Engineer: The target is a UPF0033 domain-containing protein from Azospirillum: MEKRTRTGYSHMSPMGFPLNQCGAGAVPARELDVKGLHCPLPILRTRALLNGMESGEELVVHATDPASVIDFKHFCNTTDNALLSHETRPDEVHHTVFVYRIRRGG

The starting design is a 74-residue minibinder: QNLILADVTADIYDGDRRILRATRRMLVDLDRPNEPIDYARVPLADGRYARIWAFRDDNGRVDAISRLYGPDQQ

The predicted pose of the binder on its target:
């Protein structure tokens, strides 16, 4: 009698992601590649990944949509996730890549 | 493939300040979490507009995200 949607959205459960990347003093950040994607996908993919992370874990997001600069600031300002830094790097394929480091809140 | 038509309510922000709550009937793909099909346009009284995207989240719930557009937006 379970609803199909529960089964259909499949548990990208905590067991599908290794949280076992333990480093002394500095835990390696997880990476998310959303280059080439446009609003709202970079935010939606980031939300989804952060929801499966533990509080205090860090995520590095690579995006190319210029709208993402405002979107990630807003996302972090309106949730418990912290935008630790962001930077811009040149890229041969996309011209500009925006790189965001976010700490999972909660 | 597994589409529903849902009444979707979204908050619209100017910066971090919520300025409007809007509801639109929107298609949602239940087989593709976090994948909006399209957006709805919400005109504002001041000549700006917002877009609302609806999607199924990882928990199977319908949720929404919005973005404000206009001369004052980056």
């Amino acid at each position: 009698m379970e609803k199909r949607t529960r089964t259909g959205y499949s548990h990208m459960s905590p067991m599908g992601f290794p949280l076992n990347q333990c480093g002394a003093g500095a835990v390696p950040a997880r990476e998310l590649d959303v280059k080439g994607l446009h609003c709202p996908l970079p935010i939606l993919r980031t939300r989804a990944l952060l929801n499966g992370m533990e509080s205090g874990e860090e995520l590095v997001v690579h995006a190319t949509d210029p709208a993402s600069v405002i979107d990630f600031k807003h996302f972090c300002n309106t949730t418990d996730n912290a935008l630790l830094s962001h930077e811009t790097r040149p890229d041969e394929v996309h011209h500009t890549v925006f790189v965001y480091r976010i700490r999972r809140g909660g | 493939q597994n589409l529903i038509l849902a009444d979707v309510t979204a908050d619209i922000y100017d910066g971090d300040r919520r300025i409007l709550r809007a509801t639109r009937r929107m298609l949602v793909d239940l087989d593709r979490p976090n994948e909006p099909i399209d957006y709805a346009r919400v005109p504002l009284a001041d000549g700006r507009y917002a877009r609302i995207w609806a999607f199924r989240d990882d928990n199977g719930r319908v949720d929404a995200i919005s973005r404000l557009y206009g001369p004052d937006q980056q």

What does the site look like?

Analyst: Every structure and binding verdict here is a prediction from a modelled interface, not a measurement. The site is mostly helical. Binder Pro36, Trp53, Phe55 and Ile65 cover a nonpolar patch formed by target Cys39, Pro40, Ile43 and Leu44. Binder Glu35, Asp63 and Arg67 form salt bridges with target Arg45, Arg47 and Asp71, respectively. Binder Tyr13, Gly15 and Asp16 gather around target His74.

Engineer: Call the best design so far the template. What happens to affinity when Arg67→Leu is introduced into the binder?

Analyst: Predicted affinity falls. Binder Arg67, on strand 5, pairs with target Asp71 and rests against target Ala67. Leucine offers nonpolar surface but no charge, so the missing salt bridge is the likely cause. The candidate has no reliable pose.

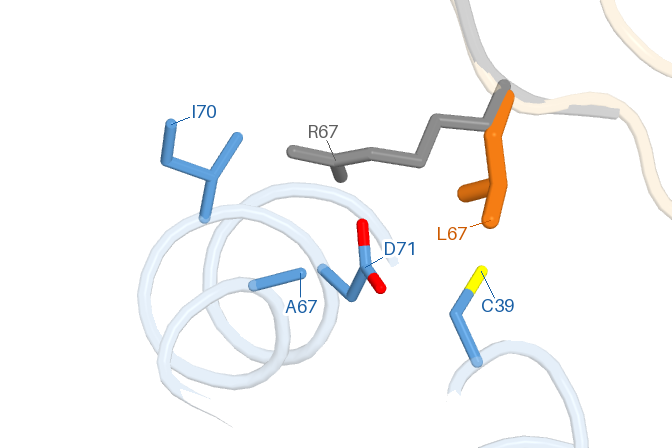
Arg67→Leu is overlaid on the earlier pose, with the old side chain gray, the new one orange, and target Cys39, Ala67, Ile70 and Asp71 blue. Throughout, dashed lines are the polar contacts of just the one model drawn; the discussion ignores those that don't recur across predictions.

Engineer: Is Glu35→Trp + Ile65→Trp + Arg67→Tyr a gain or a loss for binding?

Analyst: A large predicted loss. Aromatic rings replace the charged partners of target Arg45 and Asp71, and tryptophan may crowd target Pro40, Ile43 and Leu44, where binder Ile65 fits. The new contacts are uncertain, and no single swap can be blamed.

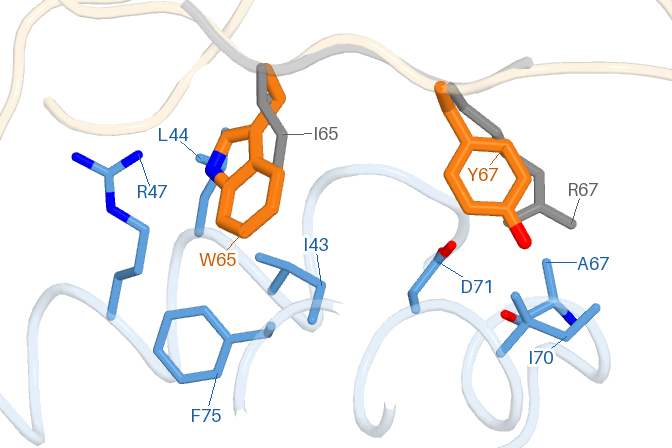
Ile65→Trp + Arg67→Tyr is overlaid on the earlier pose beside target Ile43, Leu44, Ala67 and Asp71.

Engineer: Rate Asp58→Ala as positive, negative or null for affinity.

Analyst: Negative, by prediction. This loop aspartate only grazes target Ala48, yet the alanine candidate cannot be placed with confidence. So faint a contact doesn't explain the result; perhaps aspartate helps shape the loop.

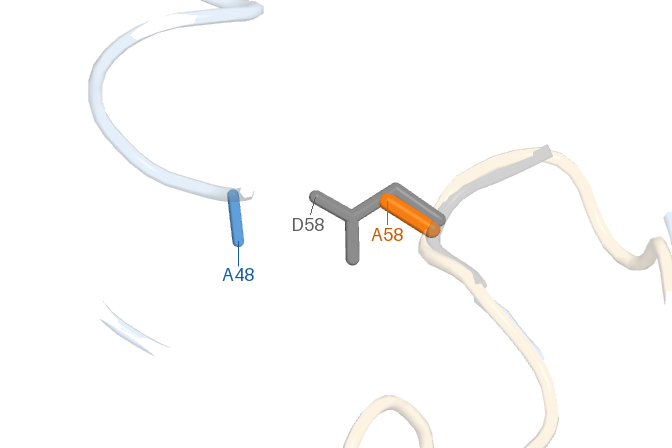
Asp58→Ala is overlaid on the earlier pose near target Ala48.

Engineer: Is Ile37→Val + Gly70→Leu + Asp72→Asn likely to make the binder stickier?

Analyst: Yes, it is predicted to be stickier, and it becomes the template. None of these loop positions holds a lasting target contact before or after. The pose shifts, which suggests an indirect effect, though the swaps' contributions can't be separated.

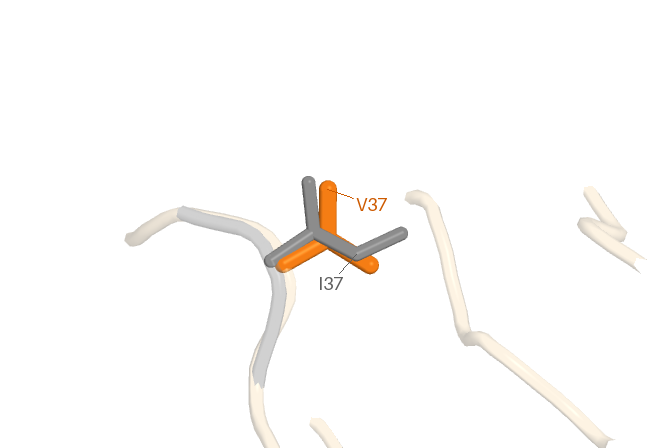
Ile37→Val is shown with the old binder overlaid on the new pose.

Engineer: What happens to affinity with Asp16→His + Arg21→Glu + Glu35→Phe + Asp57→Leu?

Analyst: Computed affinity falls sharply, with no dependable pose. In the template, loop residue Asp16 hydrogen-bonds to target His74 and Asn77, and binder Glu35 pairs with target Arg45. Disrupting those polar contacts plausibly matters most, since binder Asp57 only brushes target Arg47 and binder Arg21 has no regular partner.

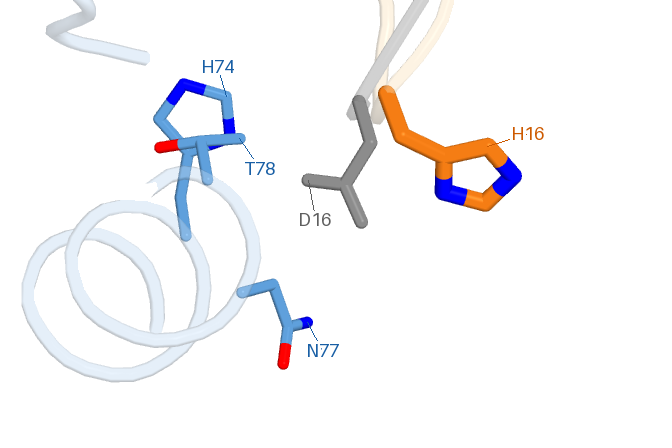
Asp16→His is overlaid on the earlier pose beside target His74, Asn77 and Thr78.

Engineer: Is Gly15→Ala + Asp16→Gly + Tyr69→Ala a gain or a loss?

Analyst: A large modelled loss. Binder Gly15 hydrogen-bonds through its backbone to target His74, in a loop shape that alanine may resist. Glycine at 16 removes the side chain beside target His74 and Asn77, while binder Tyr69 has only a glancing contact with target Cys39 to lose. The candidate's placement is unresolved, and any of the three could contribute.

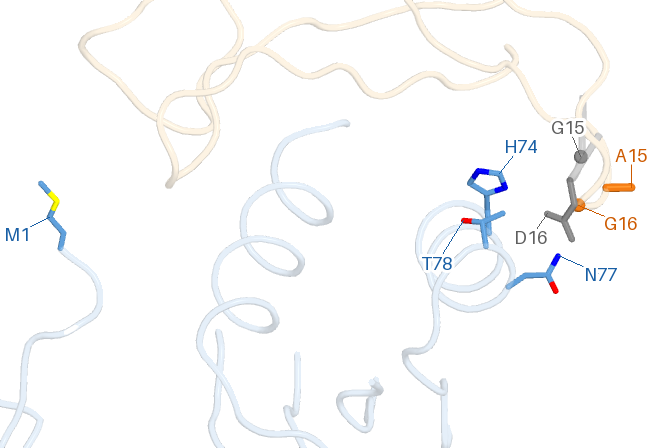
Gly15→Ala + Asp16→Gly is shown with target Met1, His74, Asn77 and Thr78.

Engineer: Rate Asp11→Gln + Ala64→Tyr + Leu68→Trp for affinity.

Analyst: Negative, as modelled. These strand positions have no stable target contacts in the template. Binder Gln11 still has none, but Tyr64 packs against target His11 and makes a backbone hydrogen bond to it, and binder Trp68 skims target Tyr9. The pose moves, however: binder Tyr13 and Gly15 lose target His74, and binder Asp16 loses its hydrogen bond to target Asn77. The new contacts apparently don't repay those losses.

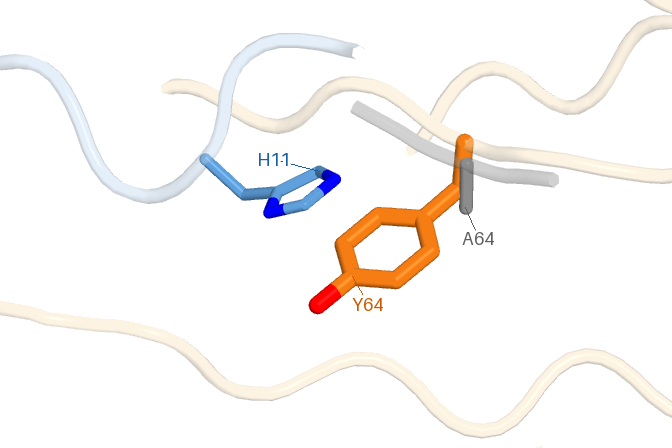
Ala64→Tyr is shown near target His11, with the old binder overlaid on the new pose.

Engineer: Is Ser66→Met likely to make the binder stickier?

Analyst: No, it is expected to be far less sticky. Binder Ser66 has no persistent target contact, and the candidate lacks a trustworthy pose, so contacts give no explanation. A longer side chain between binder Ile65 and Arg67 might disturb how strand 5 sits.

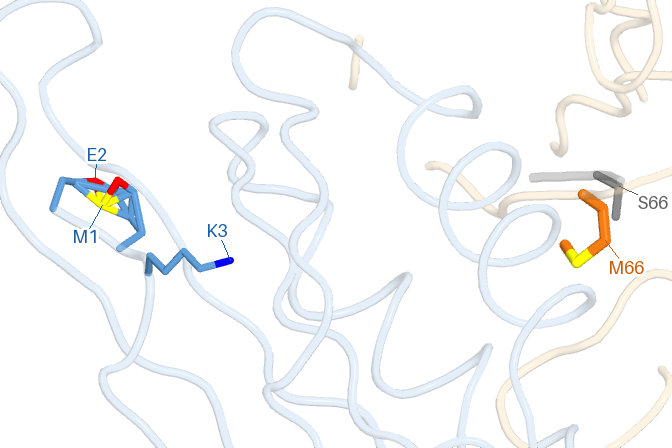
Ser66→Met is shown with target Met1, Glu2 and Lys3.

Engineer: What does Leu5→Asp + Ala6→Val + Trp53→Tyr + Leu68→Val do to affinity?

Analyst: Predicted affinity drops steeply, and no clear pose emerges. Of these positions, only Trp53, on strand 4, engages the target, covering its Cys39 and Pro40. Tyrosine's smaller ring may cover them less well, though the other swaps could also unsettle the binder's strands.

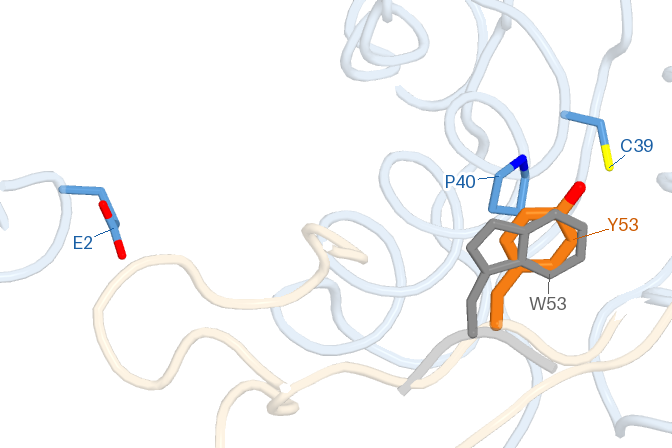
Trp53→Tyr is shown with target Glu2, Cys39 and Pro40.

Engineer: Is Asp14→His a gain or a loss?

Analyst: A predicted loss. Neither side chain at this strand 1 position keeps hold of the target, but the pose shifts. The swap may act through the neighbouring binder loop at Gly15 and Asp16; direct contacts don't account for it.

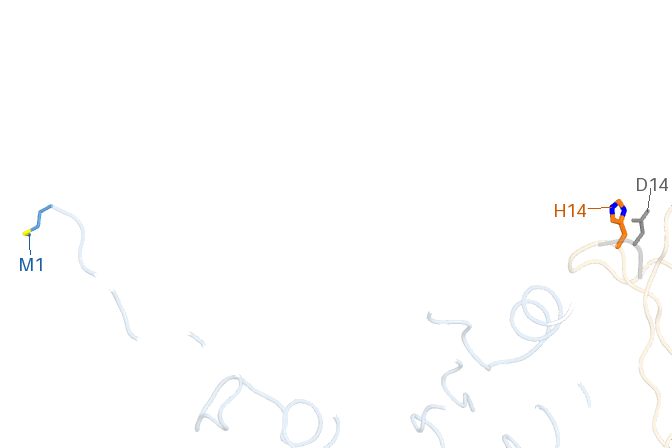
Asp14→His is shown with target Met1.

Engineer: Rate Glu35→Pro as positive, negative or null.

Analyst: Strongly negative for computed affinity, with no convincing pose. Proline cannot replace the salt bridge to target Arg45, and it also restricts the loop's backbone. Either effect could be responsible.

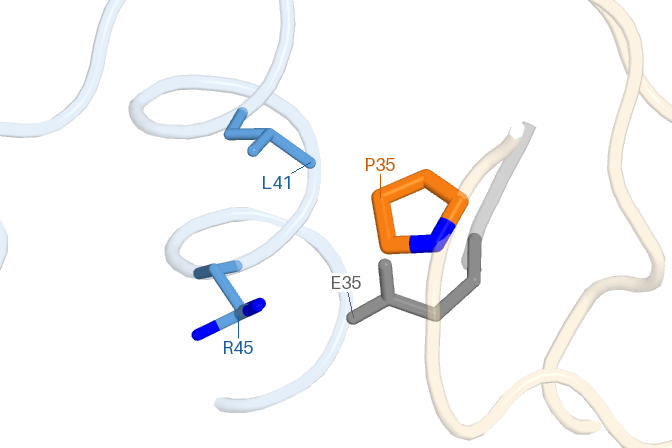
Glu35→Pro is overlaid on the earlier pose beside target Leu41 and Arg45.

Engineer: Is Ser66→Ala likely to make the binder stickier?

Analyst: No, it is predicted to be less sticky. Alanine, like serine, makes no sustained target contact, yet the binder repositions. Since both a smaller and a larger side chain do worse, bulk alone is an unlikely explanation. Serine's hydroxyl may help within the binder.

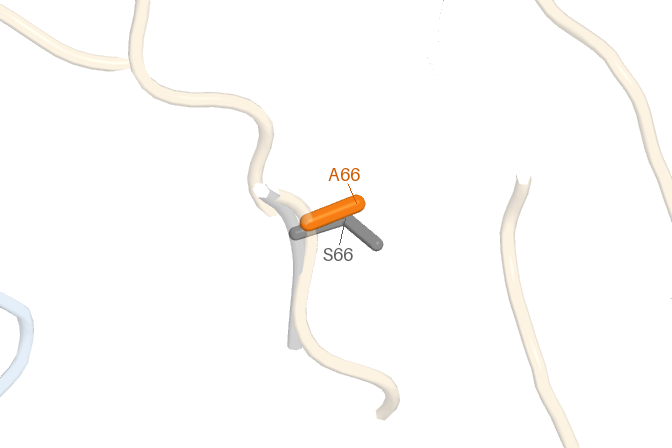
Ser66→Ala is shown with the old binder overlaid on the new pose.

Engineer: What happens to affinity with Asp11→Asn?

Analyst: Modelled affinity rises, and this candidate becomes the template. The swap removes a negative charge from strand 1 while keeping nearly the same shape. Neither residue contacts the target consistently, so the benefit may come from longer-range electrostatics or the binder's own fold.

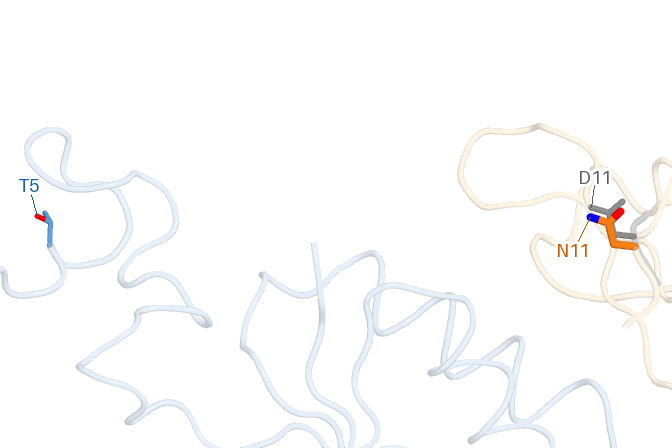
Asp11→Asn is shown with target Thr5.

Engineer: On this template, is Arg67→Leu a gain or a loss?

Analyst: A large predicted loss. Binder Arg67 now lies against target Cys39 and still pairs with target Asp71. Leucine again leaves the pose uncertain. Two templates disfavor the same isolated swap, supporting the inference that this site needs the positive charge.

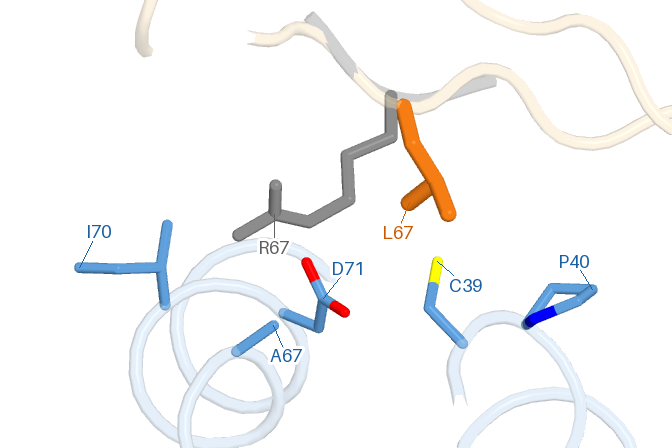
Arg67→Leu is overlaid on the earlier pose beside target Cys39, Pro40, Ala67, Ile70 and Asp71.

Engineer: Rate Glu35→Arg + Asp58→Phe + Asp63→Pro + Arg67→Val.

Analyst: Strongly negative for predicted affinity, with no credible pose. All three salt-bridging side chains go, and arginine would face the like charge of target Arg45. Proline may also distort strand 5, while phenylalanine adds bulk near target Ala48. Their individual costs are unknown.

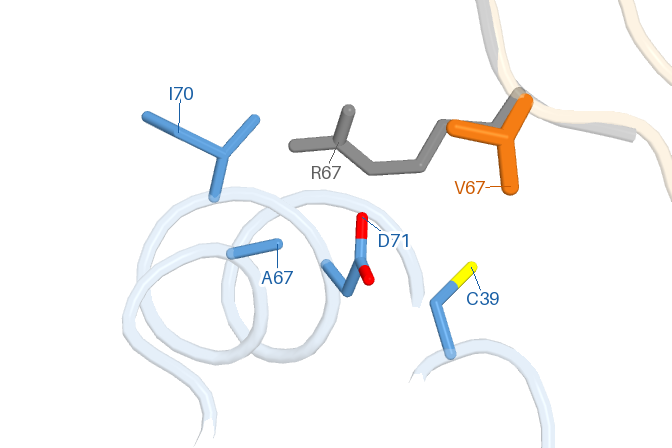
Arg67→Val is overlaid on the earlier pose beside target Cys39, Ala67, Ile70 and Asp71.

Engineer: Is Leu5→Asp + Arg17→Thr + Arg25→Thr + Leu27→Pro likely to make the binder stickier?

Analyst: Yes, it is computed to be stickier, and all four swaps enter the template. These positions on strands 1 and 2 have no enduring target contacts in either design, so the cause is unclear. A more negative binder might suit a site bearing target Arg45 and Arg47. Leu5→Asp also appears in an earlier losing candidate, a reminder that a group's outcome doesn't judge each member.

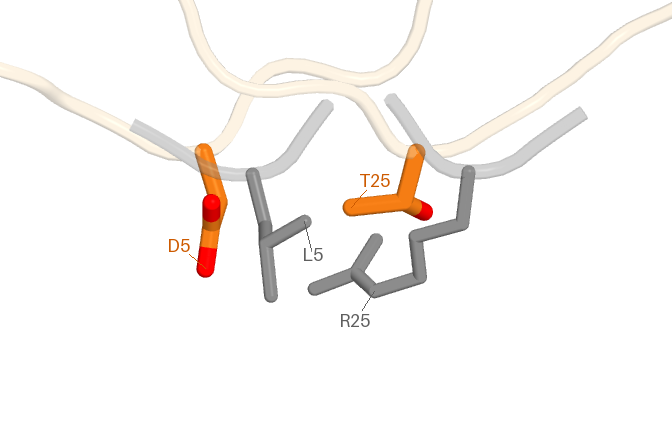
Leu5→Asp + Arg25→Thr is shown on the binder.

Engineer: What happens to affinity with Glu35→Asp + Asp63→Trp + Ile65→Trp?

Analyst: Predicted affinity falls sharply. Binder Asp35 keeps the charge but loses the bridge to target Arg45, probably for lack of reach, and merely grazes target Leu41. Binder Trp63 leans on target Arg47 in place of a salt bridge. Binder Trp65 keeps target Pro40 and Ile43 but trades Leu44 for Asp71, His74 and Phe75.

Elsewhere, binder Pro36 gains target Pro40, binder Arg67 moves its packing from target Cys39 to Ala67, and binder Asp16 loses its hydrogen bond to target His74. Added packing seemingly cannot make up for the lost polar pairings.

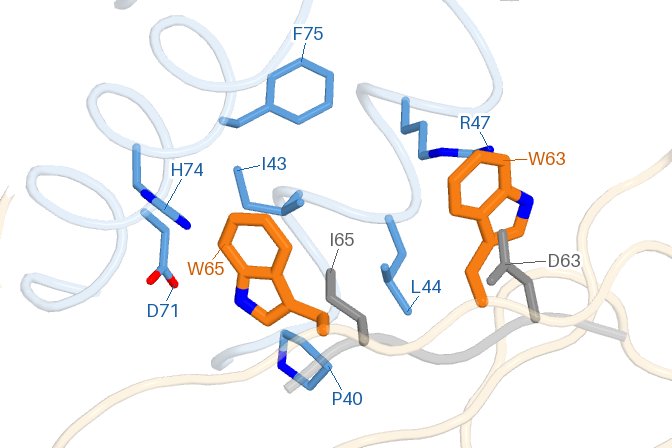
Asp63→Trp + Ile65→Trp is shown with target Pro40, Ile43, Leu44, Arg47, Asp71, His74 and Phe75.

Engineer: Which design is best overall?

Analyst: The template carrying Leu5→Asp + Asp11→Asn + Arg17→Thr + Arg25→Thr + Leu27→Pro + Ile37→Val + Gly70→Leu + Asp72→Asn. It is predicted to bind far better than the start, with a confidently modelled interface: QNLIDADVTANIYDGDTRILRATRTMPVDLDRPNEPVDYARVPLADGRYARIWAFRDDNGRVDAISRLYLPNQQ

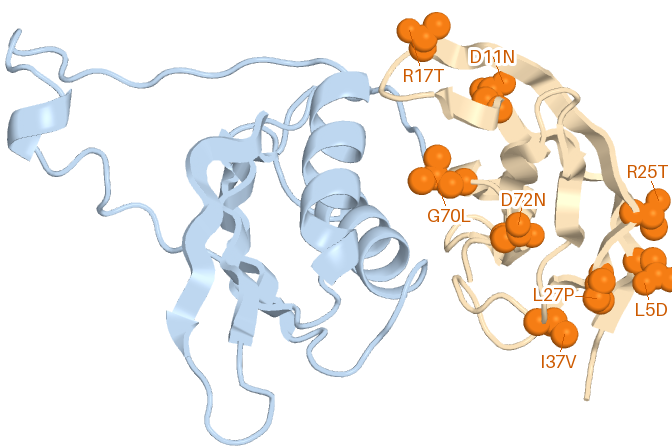
The final complex shows the target in pale blue and the binder in pale orange, with side chains that differ from the start as orange spheres.

Engineer: What does this target want from a binder?

Analyst: The predictions favor a nonpolar centre with matched charges around it. Binder Trp53 covers target Cys39 and Pro40, binder Pro36 and Phe55 meet target Leu44, and the branched binder Ile65 fits target Pro40, Ile43 and Leu44. The favored charges are a full-length glutamate at 35 for target Arg45, aspartate at 63 for target Arg47, and arginine at 67 for target Asp71, the last having the clearest support from isolated swaps. Target His74 takes the ring of binder Tyr13 and hydrogen bonds from binder Gly15 and Asp16, with Asp16 also engaging target Asn77 and Thr78.

The predictions disfavor trading salt bridges for hydrophobic bulk, combinations that put tryptophan at 65 or rework the loop at 15 and 16, and treating binder Asp14, Asp58 or Ser66 as free to change just because they make little contact. Every predicted gain keeps the contacting residues and comes from swaps outside the direct interface.